# Fitting a nanobody to a phage head-tail connector protein

The target is a phage gp6-like head-tail connector protein from unclassified Muribaculaceae: MTDLERLRQQCRIDFEDPATDSLLLSLQRQGEAFVLSRVNRTREELVEIGGGEWPEDLRLAVLVFVADHYANPEGRERPNLTLEYLVRPYQRLTV

The starting binder is a nanobody, numbered sequentially along its chain: QVQLQESGGGLVQAGGSLRLSCAASGNIFSLNIMGWYRQAPGKEREFVAAIALTGLTGYADSVKGRFTISRDNAKNTVYLQMNSLKPEDTAVYYCASNLNSYWGQGTQVTVSS

Predicted complex (target, then binder):
């Protein structure tokens, strides 16, 4: 199953539309950027931790980000607690 | 509206296992992300596990390797298999949906030493 097919499935989208697909992929890139910023790690570090791909917790975090922002384009007034809890174990402490 | 009903809690000795269930009904779009949280006496409610509609899962560090979340989308039911239970797992366990927008009433899990 492709990333795009997974994104559609999670958002309960049962059609193919180039504009919608482009939005989903853009949200995926934004979700990945959010995760990288919160954990303060490189993509290579996350792939290493996950043994060849991002850890499943962080792949879930991206999927949650996409679905949440698809449903709420302007964003939530409150933090998404599930996202916070999913990224926290992977955060690098910096000085 | 969404209704969430937990079941399967109880008293178990350390090292034992329990399986929690959460039957969900209502707006199907509110059931895309399902999860479990828990709250011990005198503590804040904390995240345990979450599962996406696609089947991807995420866990709190304290339960990784011991707990398994799963879902049956045809039945709108989410499960939490809890193995190798410890006294510190004692809490009220809550089913949650749609990024903590809806909560069940909770089921008590007590792990004796």
């Amino acid at each position: 199953m492709t990333d795009l097919e997974r994104l559609r499935q999670q958002c309960r989208i049962d059609f193919e539309d180039p504009a919608t697909d482009s939005l989903l992929l853009s949200l995926q890139r934004q979700g990945e950027a959010f995760v990288l910023s919160r954990v303060n790690r490189t993509r290579e570090e996350l792939v290493e931790i996950g043994g060849g791909e991002w850890p499943e917790d962080l792949r879930l975090a991206v999927l949650v980000f996409v679905a949440d922002h698809y449903a709420n384009p302007e964003g939530r007034e409150r933090p998404n607690l599930t996202l916070e809890y999913l990224v926290r174990p992977y955060q690098r402490l910096t000085v | 509206q969404v209704q969430l009903q937990e079941s399967g809690g109880g008293l178990v000795q350390a090292g034992g296992s329990l399986r929690l269930s959460c039957a969900a009904s209502g707006n199907i779009f509110s059931l895309n992300i399902m999860g479990w949280y828990r709250q011990a006496p005198g503590k804040e409610r904390e995240f345990v596990a979450a599962i996406a509609l696609t089947g991807l899962t995420g866990y709190a560090d304290s339960v990784k390797g011991r707990f398994t979340i799963s879902r049956d989308n045809a039945k709108n039911t989410v499960y939490l298999q809890m193995n190798s239970l410890k006294p510190e797992d004692t809490a009220v366990y809550y089913c949650a949906s749609n990024l903590n927008s809806y909560w069940g009433q909770g089921t008590q899990v007590t792990v004796s030493s």

All structures and outcomes here come from computation, not from experiment.

## CDR2, CDR3 and the target surface beneath them

Q: In round 1, should we expect the binder replacements T57G and L99G to boost binding?

A: Yes, a boost is predicted, and this variant becomes the baseline for further replacements. T57 gives up hydrogen bonding to target E56. L99 rests against target V64, D68 and N80, whereas G99 hydrogen-bonds through its backbone to target T82, and binder N100 now meets target L81. The flexible glycine may let CDR3 settle differently, though neither replacement is tested alone.

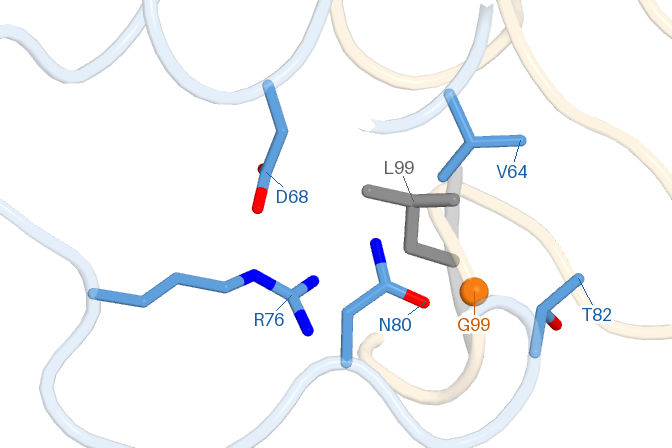
L99G, with the old side chain in gray, the new residue in orange, and target V64, D68, R76, N80 and T82 in blue. Throughout, dashed lines are the polar contacts of just the one model drawn; only those that persist from model to model count as bonds in the text.

Q: Say round 2 puts A52I, Y59H and N100E into the binder. Gain, loss or no real change?

A: A large predicted loss, so the baseline stays. In the baseline, A52 grazes target Q10, L60 and L63, the Y59 backbone bonds to target D57, and N100 hydrogen-bonds to target R76 and the L81 backbone. The variant has no reliable bound structure, so crowding by the branched I52 is only a guess.

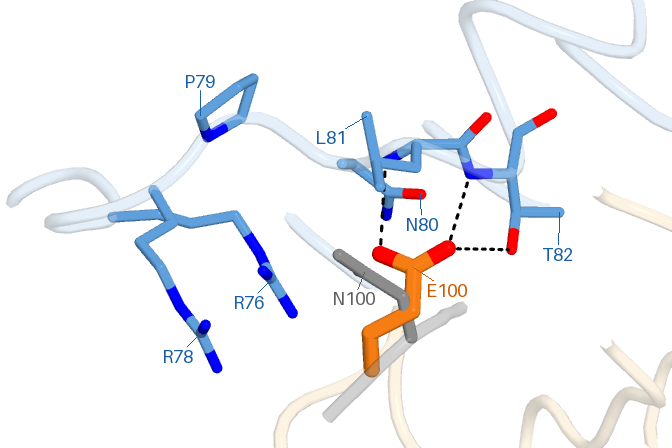
N100E beside target R76, P79, N80 and L81.

Q: Is the round 3 variant, with F29I, A50T and N98S, an upgrade or a downgrade?

A: A steep downgrade in the model. T50 adds packing against target T82 and L86, but I29 scarcely reaches target R12, and S98 loses the backbone hydrogen bond to target R76. Binder Y37 also stops bonding to target T82. The new packing apparently fails to repay these losses.

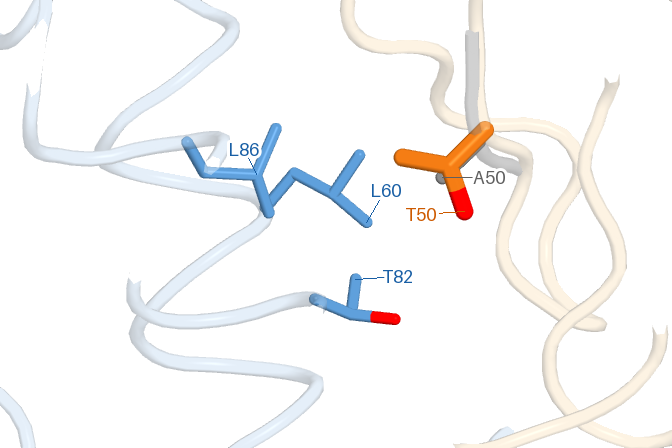
A50T with target L60, T82 and L86.

Q: With G57Y, G58W and N100W in round 4, is binding tightened or loosened?

A: Greatly loosened, the prediction says, and no convincing complex forms. Both glycines lie close to target D57 and L60, where large rings may not fit. Tryptophan also removes the small amide of N100, which bonds to target R76 in the baseline.

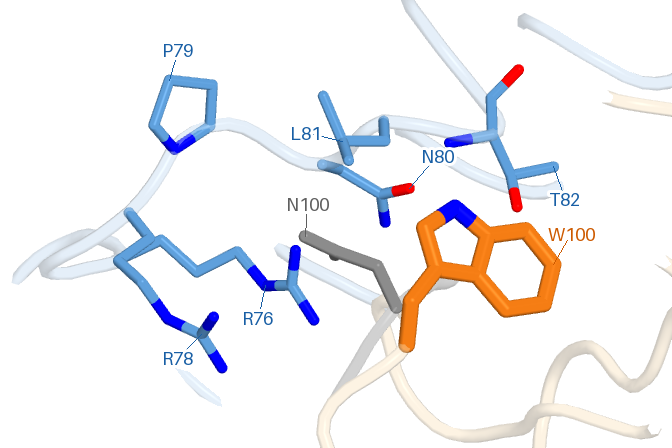
N100W laid onto the baseline's pose, near target R76, N80 and L81.

Q: How would round 5's A50R, Y59K and N100L change the binder's engagement with the target?

A: They are predicted to weaken it sharply, leaving the binder's placement uncertain. A50 sits by target L60 and T82, plausibly a poor place for a long, charged side chain. Leucine at 100 cannot supply asparagine's side-chain hydrogen bonds. Y59 bonds to target D57 through its backbone, so that contact says little about lysine.

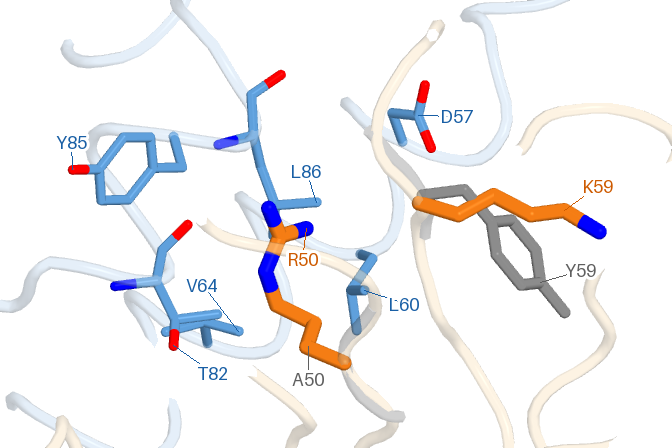
A50R and Y59K laid onto the baseline's pose, near target D57, L60, T82 and L86.

Q: What do I33D, L53V and N98L do to affinity in round 6?

A: They lower predicted affinity severely, with no dependable pose to inspect. In the baseline, I33 lies against target V64, L53 against target Q10 and R12, and the N98 backbone bonds to target R76. Placing aspartate's charge against a valine is a plausible cost, but the other replacements may contribute.

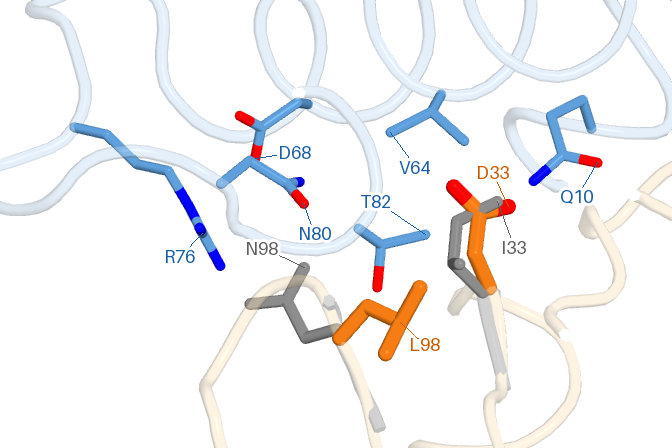
N98L and I33D laid onto the baseline's pose, near target V64, D68 and R76.

## The R12 loop and the neighbouring helices

Q: Should we expect I28Q, L56I and N100Y to boost binding in round 7?

A: No, expect a decline. Q28 keeps the backbone bond and packing that I28 makes with target R12. I56, however, loses target R59 while retaining E56, L60 and L63. Y100 still touches target L81 but lacks asparagine's hydrogen bonds, and binder F29 slips off target R12. Positions 56 and 100 look the likelier causes.

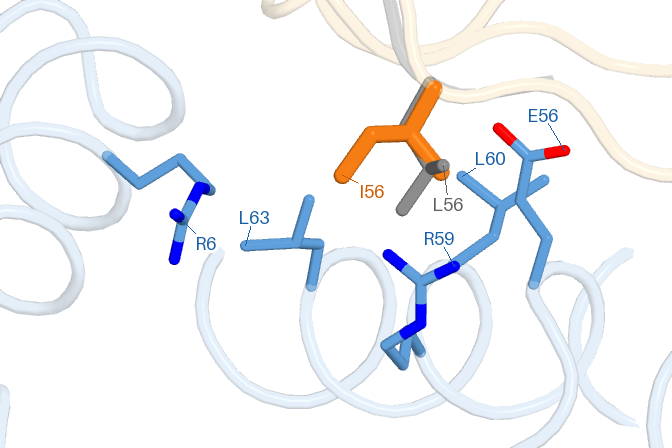
L56I among target R6, E56, R59, L60 and L63.

Q: Say round 8 introduces I28L, F29L and G99S. Gain, loss or no real change?

A: A predicted gain, and all three replacements enter the baseline. Both leucines preserve the existing contacts with target R12. Where G99 offers only a backbone bond, S99 hydrogen-bonds to target N80 and T82 and to the backbone of L81 and T82. Binder N98 also gains a side-chain bond to target R76. A small hydroxyl seems well matched to this polar spot, although the leucines may share the credit.

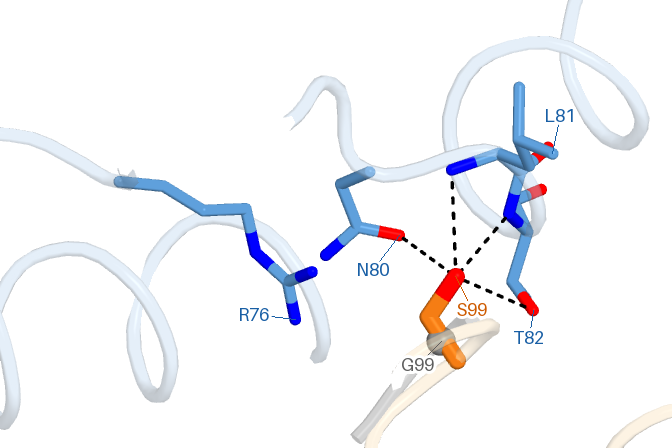
G99S with target R76, N80, L81 and T82.

Q: Is round 9's combination of L28I, T54S and S99G an upgrade or a downgrade?

A: A large computed downgrade. I28 holds target R12 as before, but G99 loses serine's hydrogen bonds. T54 lies against target R6, Q9 and Q10, with a backbone bond to Q10, while S54 keeps only R6. Since I28 and G99 both belong to an earlier baseline, the size of the drop suggests that threonine's methyl group matters too.

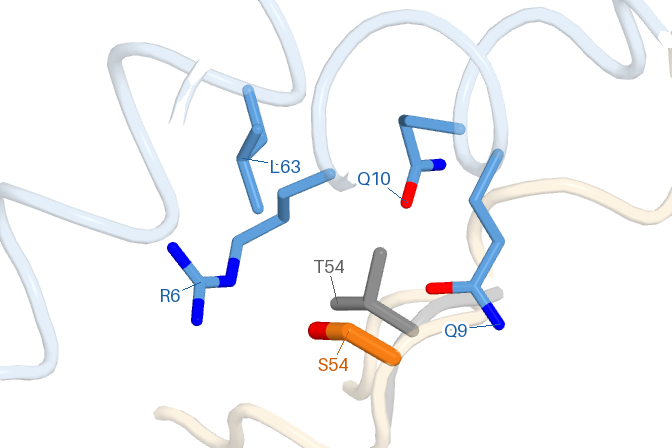
T54S beside target R6, Q9, Q10 and L63.

Q: With L31V, L53N and L56F in round 10, is binding tightened or loosened?

A: Much loosened, by the look of the model, which cannot place the binder reliably. L31 only brushes target R12, but L53 covers target Q10 and R12, and L56 spans target E56, R59, L60 and L63. Disturbing these well-packed CDR2 leucines seems the likelier cause.

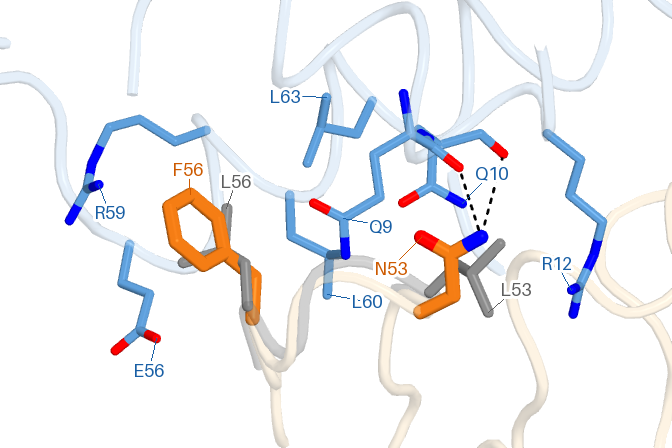
L56F and L53N with target Q10, R12, E56, R59, L60 and L63.

Q: How would L31E, T54L and N98D change engagement in round 11?

A: They weaken predicted engagement greatly. L54 retains target R6 and Q9 but loses both packing and backbone bonding with Q10. D98 gives up hydrogen bonding to target R76 and sits near target D68, where the negative charges probably repel. E31 remains peripheral, while binder L28 and L29 lose contacts with target R12.

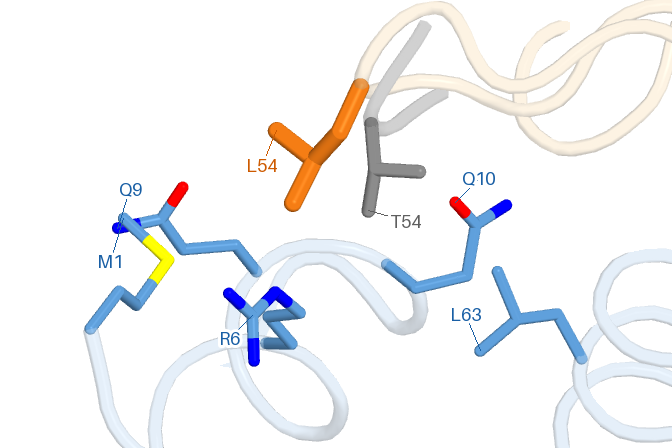
T54L near target M1, R6, Q9, Q10 and L63.

## CDR3 and the target stretch around R76

Q: What do round 12's T54D, S99R and N100Y do to affinity?

A: They lower it substantially in the prediction. D54 forms a salt bridge with target R6 but lets go of Q9 and Q10. R99 and Y100 merely skim the target, losing the hydrogen bonds that S99 and N100 make between target R76 and T82. An attractive charge pair does not rescue this variant.

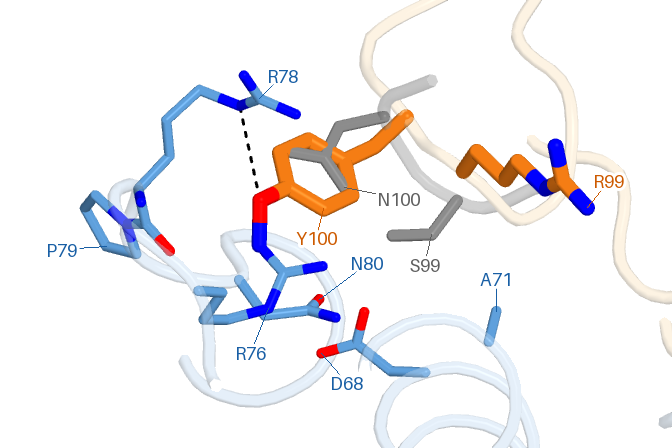
N100Y and S99R near target D68, A71, R76 and N80, with the old binder laid onto the new pose.

Q: Say round 13 brings in L31E, N98Q and S99K. Gain, loss or no real change?

A: A heavy loss is expected. Q98 no longer bonds to target R76, and K99 loses the network around target N80, L81 and T82. E31, like the leucine before it, hardly touches target R12. Together with round 12, this suggests that a long, positive side chain cannot fit where S99 does.

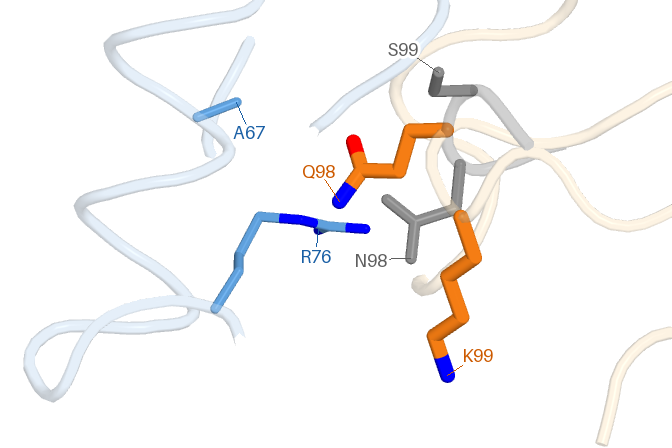
S99K and N98Q near target A67 and R76, with the old binder laid onto the new pose.

## The CDR2 turn and its CDR1 neighbours

Q: Is the round 14 variant, with L29Y, A52G and L56Y, an upgrade or a downgrade?

A: A predicted upgrade, and it becomes the baseline. Y56 keeps leucine's packing against target E56, R59, L60 and L63, reaches R6 as well, and hydrogen-bonds to R6 and R59. Tyrosine plausibly suits this patch because its ring covers the leucines while its hydroxyl can meet the arginines. Y29 still rests on target R12.

G52 makes little contact itself but may let the loop sit closer, since binder L53 and G57 gain backbone bonds to target Q9 and E56, respectively. The combination succeeds even though binder Y37 stops bonding to target T82, and no single replacement can claim the gain.

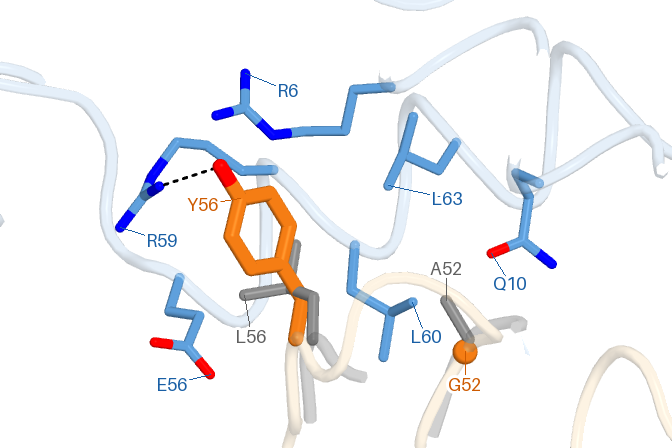
L56Y and A52G with target R6, Q10, E56, R59, L60 and L63.

Q: With Y29F, L53F and T54D in round 15, is binding tightened or loosened?

A: Markedly loosened in the model, with no trustworthy complex. Phenylalanine at 29 already packs against target R12 in the starting design, so suspicion falls on CDR2. There L53 fits against target Q9, Q10 and R12, and T54 against target R6, Q9 and L63. Aspartate may be too polar for that partly hydrophobic seat.

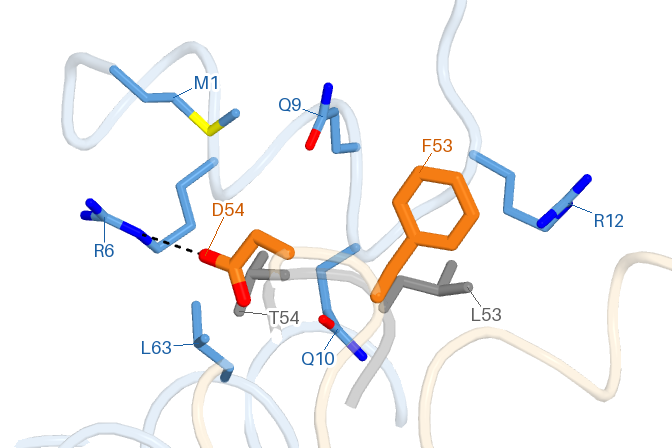
T54D and L53F beside target R6, Q9, Q10, R12 and L63.

Q: How would round 16's L28Y, I51F and G52Q change engagement?

A: They are expected to weaken it drastically, and no clear binding mode emerges. L28 bonds to target R12 through its backbone, while I51 and G52 only graze target L60. All three replacements add bulk, so light contact may not mean there is room to spare.

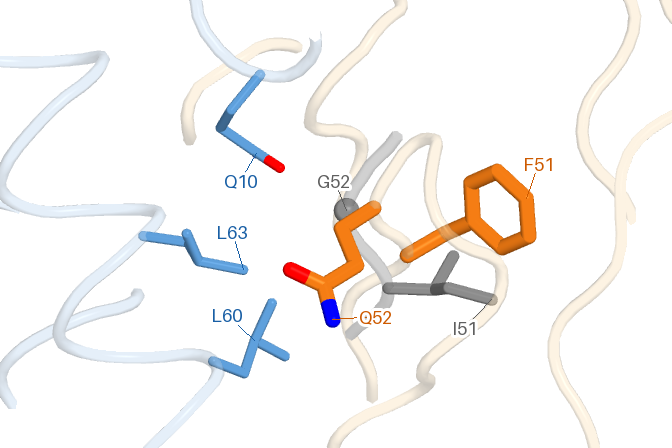
G52Q and I51F near target Q10, L60 and L63.

Q: What do Y29S, L53F and Y56I do to affinity in round 17?

A: They lower predicted affinity. I56 keeps only target L60, losing tyrosine's wider packing and its bonds to target R6 and R59. F53 loses target Q9, S29 hardly reaches target R12, and binder N32 releases R12 as well. Binder Y37 regains its bonding to target T82, evidently without making up the difference.

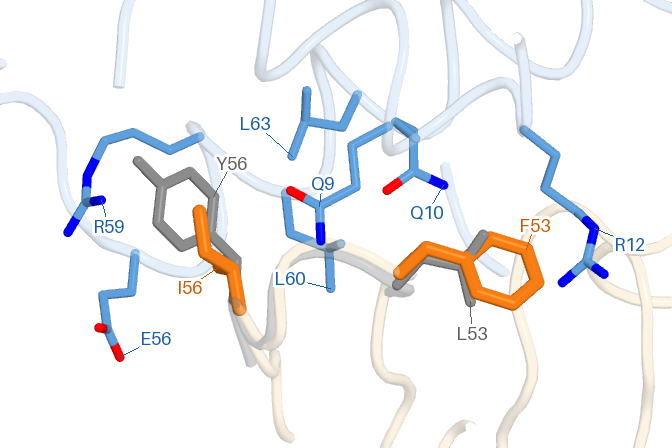
Y56I and L53F with target Q9, Q10, R12, R59 and L60.

Q: Should we expect L28P, L53I and G55L to boost binding in round 18?

A: No, expect a large decline. P28 keeps the backbone bond to target R12, I53 loses the one to target Q9 but retains its packing, and L55 scarcely meets target E56. Other contacts are even gained, so the contacts do not explain so large a drop. Loop strain from adding proline or removing glycine is one possibility.

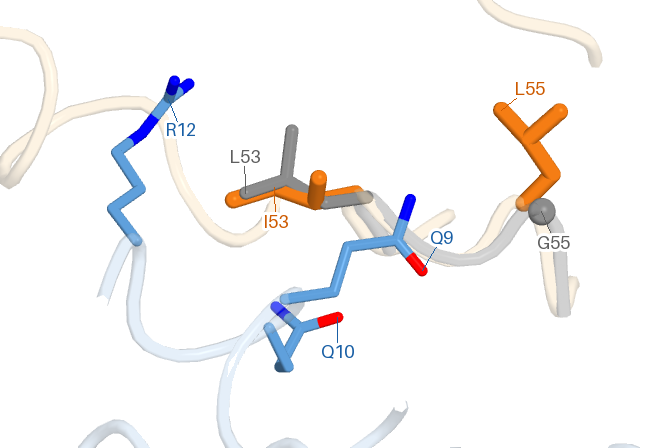
L53I and G55L beside target Q9, Q10 and R12.

Q: Say round 19 introduces I33S and G52L. Gain, loss or no real change?

A: A large predicted loss, without a credible bound structure. Serine removes the hydrophobic side chain that I33 sets against target V64. Leucine at 52 adds bulk beside target Q10 and L60, and may crowd the site as suspected in rounds 2 and 16.

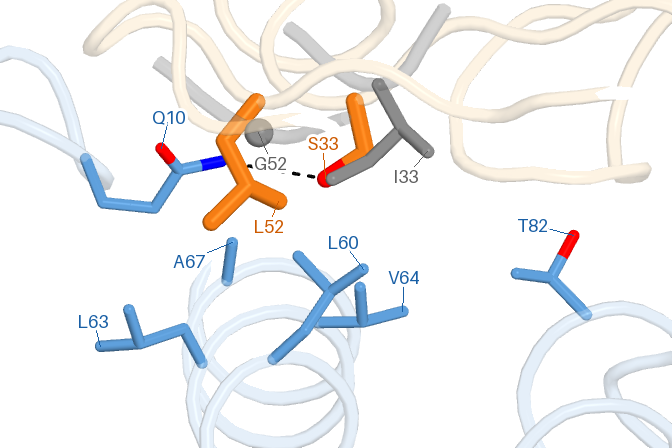
G52L and I33S near target Q10, L60, L63 and V64.

## The whole interface

The best design comes from round 14 and is predicted to bind far better than the start. It carries I28L, F29Y, A52G, L56Y, T57G and L99S, accumulated in rounds 1, 8 and 14.

Its sequence is: QVQLQESGGGLVQAGGSLRLSCAASGNLYSLNIMGWYRQAPGKEREFVAAIGLTGYGGYADSVKGRFTISRDNAKNTVYLQMNSLKPEDTAVYYCASNSNSYWGQGTQVTVSS

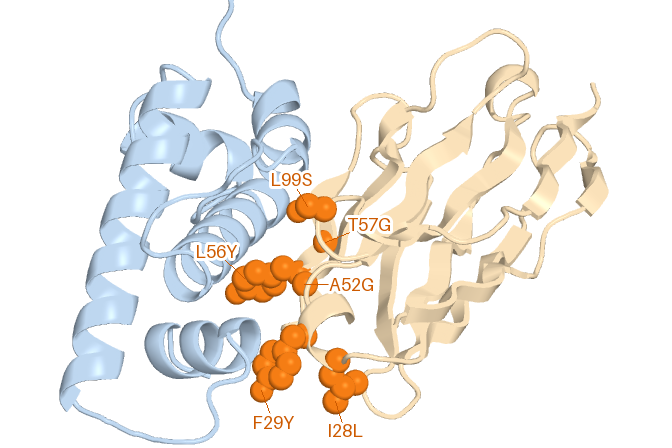
The whole final complex, with the target in pale blue, the binder in pale orange and the side chains that differ from the start as orange spheres.

The predictions favor a CDR2 that lies close against the target helices bearing Q10 and L60. That means a tiny residue at binder position 52, leucine at 53, threonine at 54, glycines at 55, 57 and 58, and tyrosine at 56 to combine packing with hydrogen bonds to target R6 and R59.

In CDR1, they favor holding target R12 with N32, a sizeable side chain at 29 and the backbone of 28, while hydrophobic I33 covers target V64. The framework contributes Y37 and F47 against target Y85, and a salt bridge from K64 to target D57, though these positions are never varied. In CDR3, they favor the compact, polar N98, S99 and N100. Their hydrogen bonds are clear in round 8 but are not among the final model's main contacts, so their role is less certain.

The predictions disfavor bulk at binder positions 50, 52 and 100, polar replacements at 33, isoleucine at 56, aspartate at 54 or 98, and long, positive side chains at 99. Because every round combines replacements, each of these preferences is an inference from the overall pattern.